# Tuning a nanobody against the glucocorticoid receptor ligand-binding domain

A phenylalanine on a helix, flanked by a cysteine and a glutamine, was the landmark of this site on the ligand-binding domain of the marmoset (Callithrix jacchus) glucocorticoid receptor.

Target sequence: TLPQLTPTLVSLLEVIEPEVLYAGYDSTVPDSTWRIMTTLNMLGGRQVIAAVKWAKAIPGFRNLHLDDQMTLLQYSWMFLMAFALGWRSYRQASSNLLCFAPDLIINEQRMTLPCMYDQCKHMLYVSSELHRLQVSYEEYLCMKTLLLLSSVPKDGLKSQELFDEIRMTYIKELGKAIVKREGNSSQNWQRFYQLTKLLDSMHEVVENLLNYCFQTFLDKTMSIEFPEMLAEIIT

Starting nanobody (VHH): EVQLVESGGGLVQPGGSLTLSCAASGFTFSLYIMAWYRQAPGKKRELVAFISYTDSIWYMDSVKGRFTISRDNAKNSVYLQMNSLRAEDTAVYYCAAVNFLLGQISWGQGTLVTVSS

Here is the predicted structure of the unmutated complex.
Amino acid sequence: TLPQLTPTLVSLLEVIEPEVLYAGYDSTVPDSTWRIMTTLNMLGGRQVIAAVKWAKAIPGFRNLHLDDQMTLLQYSWMFLMAFALGWRSYRQASSNLLCFAPDLIINEQRMTLPCMYDQCKHMLYVSSELHRLQVSYEEYLCMKTLLLLSSVPKDGLKSQELFDEIRMTYIKELGKAIVKREGNSSQNWQRFYQLTKLLDSMHEVVENLLNYCFQTFLDKTMSIEFPEMLAEIIT
Amino acid sequence: EVQLVESGGGLVQPGGSLTLSCAASGFTFSLYIMAWYRQAPGKKRELVAFISYTDSIWYMDSVKGRFTISRDNAKNSVYLQMNSLRAEDTAVYYCAAVNFLLGQISWGQGTLVTVSS
């Protein structure tokens, strides 16, 4: 039978996926920790802006109370960036490299720079798990959307009922992506479990990264570059 | 506007205990990192502990095991339980509210803790 011409939910997620940003890193100048970290900080700010624009385009997200939108983004932005970094790194290379941008890849040499490994080691876990599980692009898109929806404060959300409905919709979409990749089989439940375990493991990965970033910011050793634009984009 | 009011400071003997409180208003408390800093006379202000909006906790090495930070989002308050106090803990303690995404830190007025015999 002819399929209905209405776009699938995962196809909408594909259309809204942000373009990969370039760091603007000048490779003709010798590397230094300061140059790389400054460039990564600026790139990160631009990536958060892109993530906010992406979230606002997700079907259902803008229907949540504005405070809920801000809350979910506040809780999830590091999850989103780490997961996307893991995906880019997995698709570009299967080795211990981190592709922050096409023009700024943290290879073995750069990993030896002071503090570089400490910041990067948790993110390497994500790419290695995506590789181990051979995650498909549609699975990735659904999983990333679920990360936006994965951390809710203890007090709940103002639009909690709508949030639960949206989250269930994307859980079902992940299930469809699994079936599309694997076909119909009894093993689909096992894969769903494996992928959700990866999502659960992101809490430990991100907690370490966030605490490091919080400590360095609070000790005034690193600036965050995106404050004014986040508020404007959300409103 | 962000307002932070510390209380609970005072004079205490070595080995004693104090509980610092910080009452917050003027912002969505649950979205902020809450922190305690301290500044001894002639010293730089230093981070003592923080508790994030996801309830992740960090302590400086010299206070681990002796100090406990906690928050109560229903009361818009953060606390620092200080046990086994030492003379080196003498400082003005400041509550801070941090909006990490906006890169903004707001400060309380400070409360003096003096540890002496």

All structures and binding effects were computed, not measured. Numbering runs sequentially along each chain rather than following an antibody scheme, and "the parent sequence" means the best design at the time.

## 1. p.Phe50Val

The first replacement shrank Phe50 in the binder's CDR2, whose contacts were unknown because the starting nanobody could not be placed reliably. For this variant, the predicted affinity declined. Its placement was also uncertain, so contacts could not explain the loss, and Phe50 stayed.

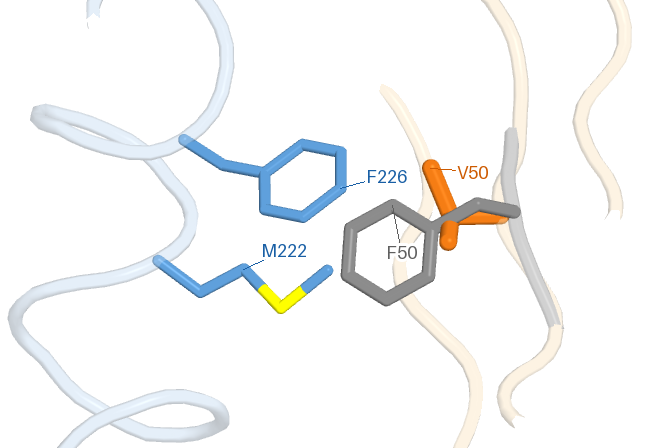
The p.Phe50Val site near target Met222 and Phe226, with the old binder laid onto the new pose, the old side chain gray, the new one orange and target residues blue. Dashes in these pictures mark polar contacts in a single prediction; some don't hold up in repeat predictions, and the text doesn't count them.

## 2. p.Ile33Trp

Ile33 in CDR1, with no established partners, became a bulky tryptophan. The parent sequence was predicted to remain the better binder and was kept. Neither model settled into a dependable orientation, which left the cause open.

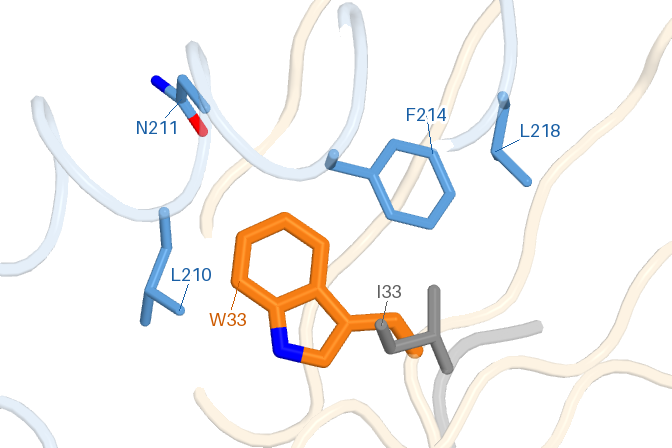
The p.Ile33Trp site with target Leu210, Asn211, Phe214 and Leu218.

## 3. p.Ser56Arg

This design put a long, positive side chain in place of CDR2 Ser56, whose contacts were likewise undefined. Predicted binding afterwards was about the same.

Arg56 lay against target Glu207 and Asn211, forming a salt bridge with the first and a hydrogen bond with the second. These complementary contacts brought no clear net benefit, and the replacement was not carried forward.

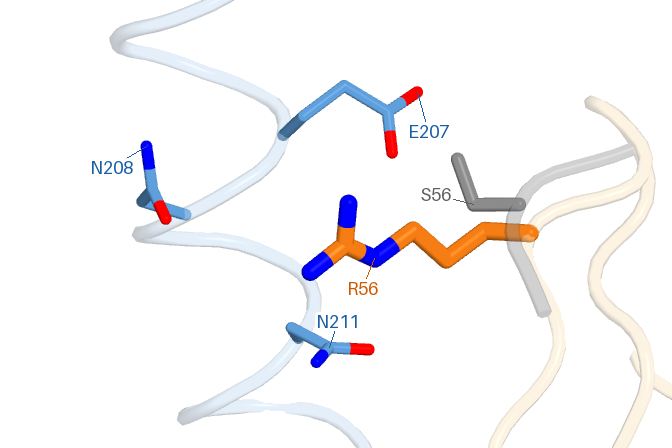
The p.Ser56Arg site with target Glu207, Asn208 and Asn211.

## 4. p.Trp58Ser

CDR2 Trp58, also without assignable partners, was cut down to serine. When assessed computationally, the binder underperformed the parent sequence. Losing a broad aromatic surface may have mattered, but there was no trustworthy pose to confirm that. Trp58 was retained.

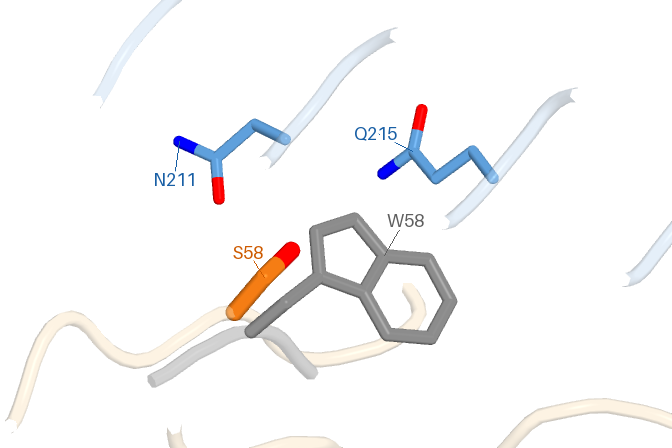
The p.Trp58Ser site with target Asn211 and Gln215.

## 5. p.Ile57Thr

CDR2 Ile57, which had no known contacts, became threonine, similarly branched but smaller and more polar. The predicted consequence was essentially preserved binding. The complex remained poorly defined, and the parent sequence stayed as it was.

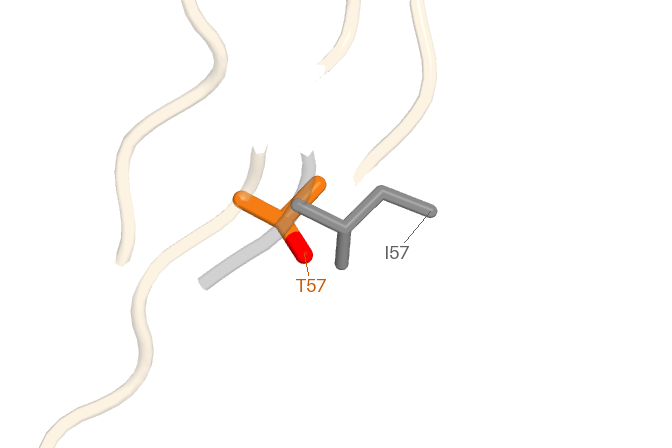
The p.Ile57Thr site, with no target residue near enough to be drawn.

## 6. p.Thr54Trp

Tryptophan replaced the small Thr54 in CDR2 of the still unplaced parent sequence. For this variant, the predicted affinity improved greatly.

The nanobody now had a credible pose, with Trp54 against target Phe79, His203, Val206 and Leu210. An indole can span such a cluster of rings and aliphatic groups far better than threonine can, so it probably supplied a missing anchor. This design became the parent sequence.

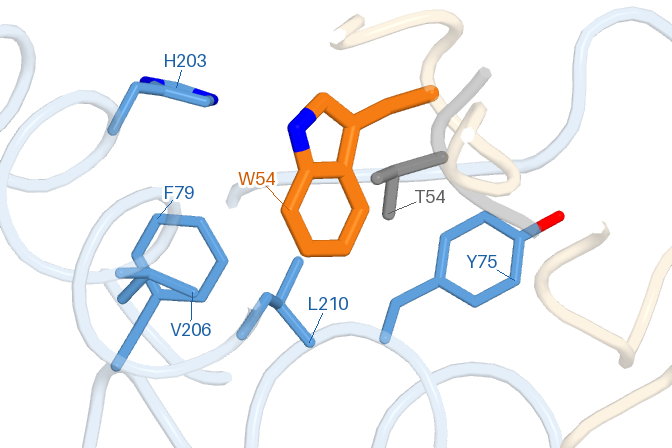
The p.Thr54Trp site with target Tyr75, Phe79, His203, Val206 and Leu210.

## 7. p.Ser56Tyr

Binder Ser56, which now touched target Glu207 and hydrogen-bonded to it, became tyrosine. With this replacement, the parent sequence was slightly outperformed in the prediction.

Tyr56 rested on target Glu207 and hydrogen-bonded to target Asn211. Its longer reach may have helped a little, although binder Tyr37, Leu47 and Trp54 lost their respective contacts with target Phe214, Gln215 and His203. Tyr56 was carried forward alongside Trp54.

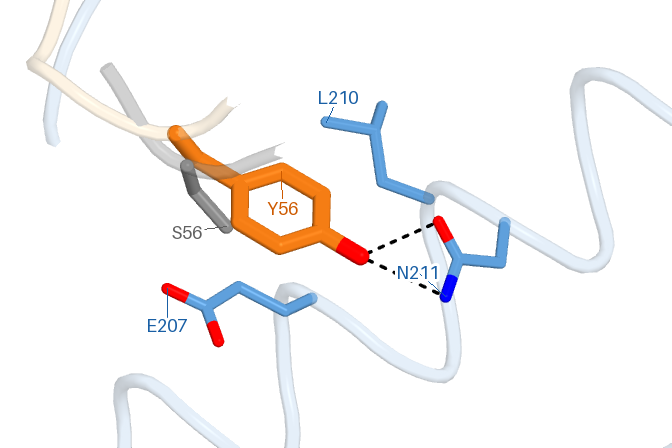
The p.Ser56Tyr site with target Glu207, Leu210 and Asn211.

## 8. p.Tyr56Gly

Glycine removed the binder's Tyr56 side chain, which had lain along target Glu207 and bonded to Asn211. Modelled binding afterwards was about the same.

Gly56 only grazed target Glu207. Elsewhere, binder Tyr37 and Leu47 recovered their contacts and Ser30 made a backbone hydrogen bond to target Tyr75, while binder Tyr53, Phe100 and Leu101 lost some packing. These shifts may have cancelled out, and they suggested that the tyrosine itself contributed little. The parent sequence kept Tyr56.

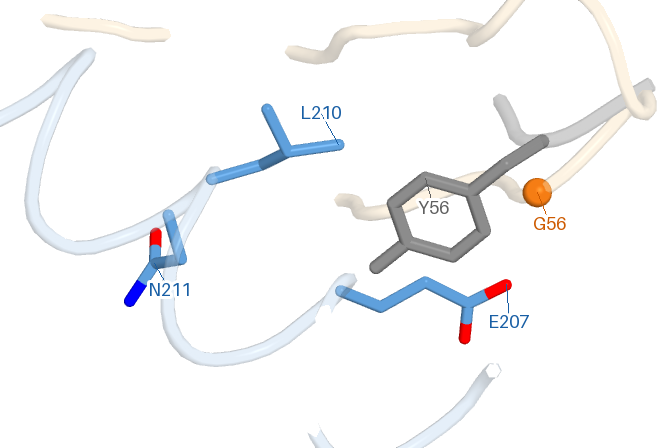
The p.Tyr56Gly site with target Glu207, Leu210 and Asn211.

## 9. p.Leu101Ile

CDR3 Leu101, which sat against target Gln74, Trp77 and Leu230, was exchanged for its isomer. On assessment, the binder was predicted to fall far short of the parent sequence.

The nanobody could no longer be placed with confidence. Isoleucine is about as hydrophobic as leucine but branches nearer the backbone, so the likely problem was shape, affecting either the fit or the loop's conformation. Leu101 stayed.

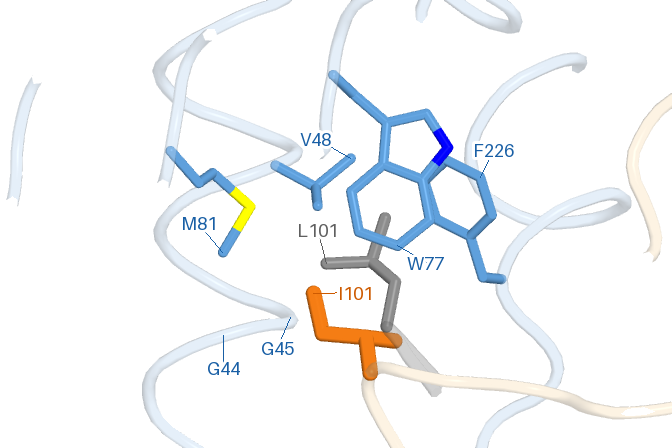
The p.Leu101Ile site, with the old binder laid onto the new pose, near target Val48, Trp77, Met81 and Phe226.

## 10. p.Phe50Tyr

This replacement added a hydroxyl to binder Phe50, whose ring contacted target Leu210 and Phe214. The computed consequence was greatly weakened binding.

The pose shifted, leaving Tyr50 against target Phe214 and Leu218 and hydrogen-bonded to Gln215. CDR1 gained contacts through Thr28 and Leu31, but binder Ile33 left target Leu210, and binder Tyr37 and Arg45 left target Leu218. The original nonpolar contact plausibly could not accommodate a hydroxyl. Since valine had also fared worse, albeit in the starting background, the position seemed to favor a plain aromatic ring. Phe50 was kept.

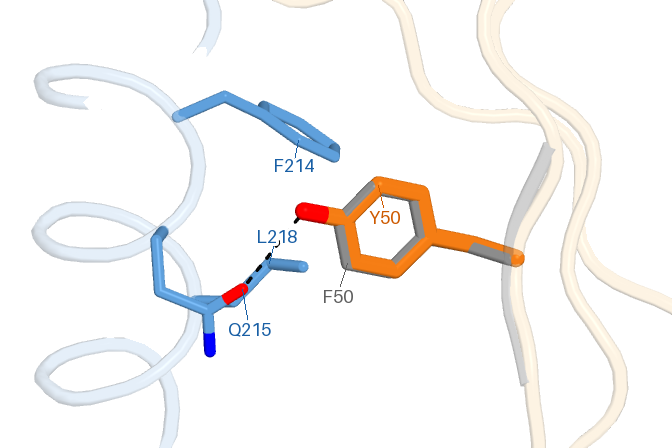
The p.Phe50Tyr site, with the old binder laid onto the new pose, near target Phe214, Gln215 and Leu218.

## 11. p.Phe100Ile

CDR3 Phe100, nestled among target Trp77, Leu210, Cys213, Phe214 and Phe217, became isoleucine. For this variant, the predicted affinity declined steeply.

Ile100 reached only target Trp77 and Phe214, and binder Asn99 lost its hydrogen bond to target Gln74. New contacts from binder Val98 to target Phe217 and binder Leu102 to target Phe226 did not compensate. This aromatic-rich patch apparently needed the breadth of a flat ring, and Phe100 was retained.

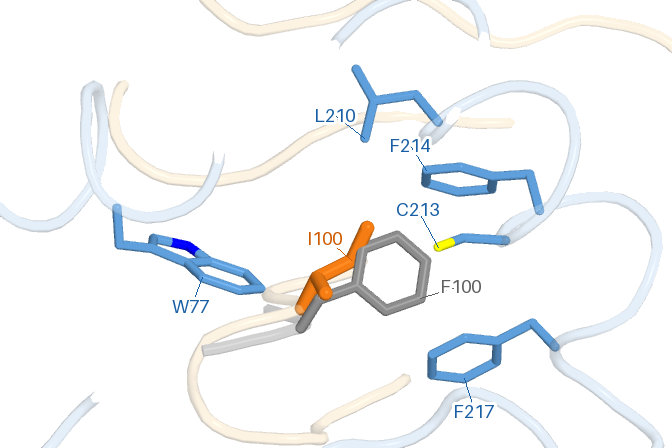
The p.Phe100Ile site with target Trp77, Leu210, Cys213, Phe214 and Phe217.

## 12. p.Tyr53Phe

CDR2 Tyr53 leaned on target Gln74 and Tyr75 and hydrogen-bonded to the Gln74 backbone. With its hydroxyl removed, the design was expected to match the parent sequence as a binder.

Phe53 kept both packing partners, and a backbone hydrogen bond to target Tyr75 appeared in place of the old bond. The ring therefore seemed more important than the hydroxyl. With no clear gain, Tyr53 stayed.

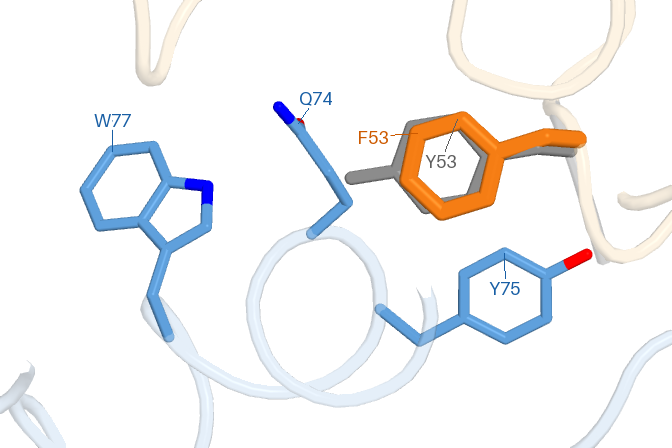
The p.Tyr53Phe site with target Gln74, Tyr75 and Trp77.

## 13. p.Asp55Gly

CDR2 Asp55, the salt-bridge partner of Lys154 in a target loop, became glycine. Predicted binding afterwards was weaker.

Gly55 made no lasting contact with the target, and packing around target Leu218 passed from binder Arg45 to Val98 and Ile105. Loss of the charge pair was the simplest explanation, though extra flexibility beside binder Trp54 could also have contributed. Asp55 was kept.

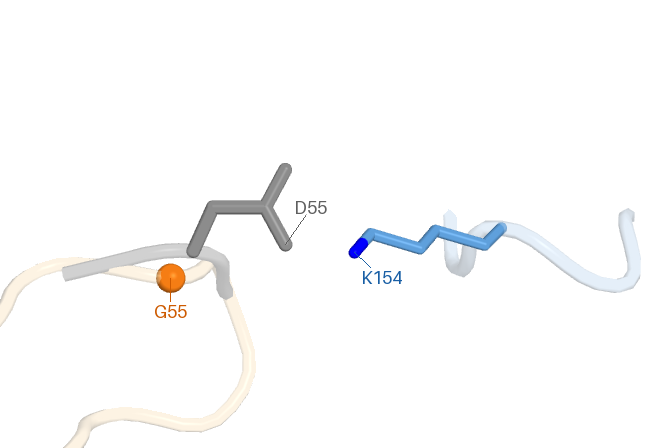
The p.Asp55Gly site with target Lys154.

## 14. p.Val98Ala

CDR3 Val98, which touched target Phe214, was trimmed to alanine. When assessed, the binder outperformed the parent sequence in the model.

Ala98 still touched target Phe214. Binder Tyr37, Leu47 and Trp54 regained target Phe214, Gln215 and His203, respectively, while binder Tyr56 lost its bond to target Asn211 and binder Leu101 left target Leu230. The smaller side chain may have let the nanobody settle more closely around the target's phenylalanine. Ala98 joined the parent sequence.

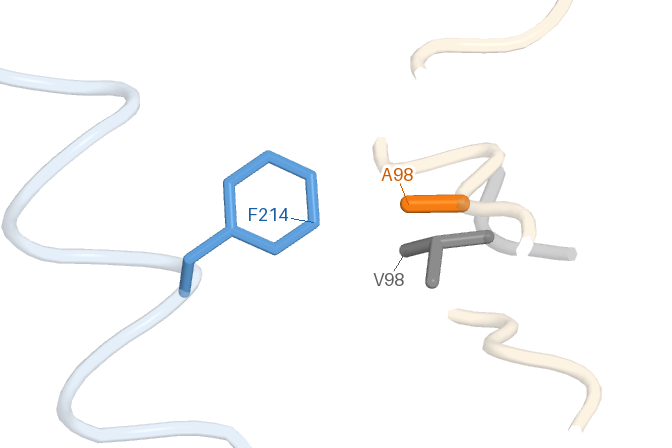
The p.Val98Ala site with target Phe214.

## 15. p.Tyr56His

Binder Tyr56, by now resting only on target Glu207, became histidine. The predicted consequence was roughly preserved binding.

His56 kept that contact and added a hydrogen bond to the glutamate. Binder Trp54 gained hydrogen bonds to target Ser151 and the Tyr75 backbone but left His203, and binder Leu101 and Trp107 lost target Ile234 and Leu218, respectively. Gains and losses appeared to balance, and the replacement was not adopted.

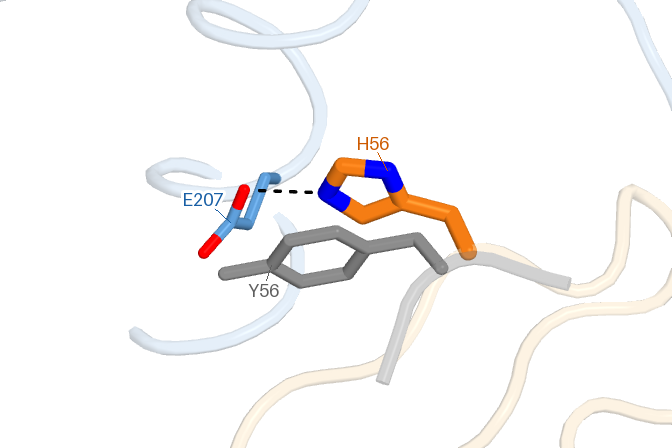
The p.Tyr56His site with target Glu207.

## What the predictions favored

The best design carried p.Thr54Trp + p.Ser56Tyr + p.Val98Ala. It was predicted to bind far better than the starting nanobody, with moderate confidence in the modelled interface.

Final sequence: EVQLVESGGGLVQPGGSLTLSCAASGFTFSLYIMAWYRQAPGKKRELVAFISYWDYIWYMDSVKGRFTISRDNAKNSVYLQMNSLRAEDTAVYYCAAANFLLGQISWGQGTLVTVSS

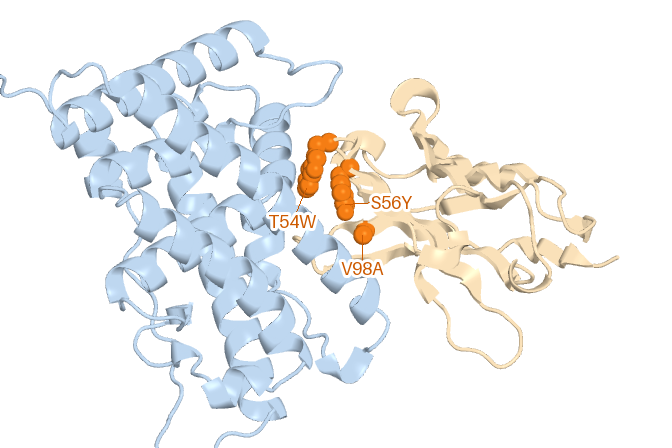
The whole final complex, with the target pale blue, the binder pale orange and the side chains that differ from the start as orange spheres.

The predictions favored a mostly hydrophobic interface around target Leu210 and Phe214. The binder surrounded that phenylalanine with Ile33, Ala35, Phe50, Ala98 and Phe100, helped by framework Tyr37 and Leu47. It did best with phenylalanines at positions 50 and 100, a small side chain at 98, leucine at 101 against target Trp77, and tryptophan at 54 reaching toward target Phe79 and Val206.

Among polar contacts, the models favored an acidic residue at binder position 55, opposite target Lys154. Binder position 53 accepted either tyrosine or phenylalanine, and 56 tolerated very different side chains with little effect.

The predictions argued against adding a hydroxyl at binder position 50, trading the rings at 50 or 100 for branched aliphatic groups, moving the branch point at 101, or putting glycine at 55. Tryptophan at 33 and serine at 58 were also disfavored, though only in the poorly placed starting design.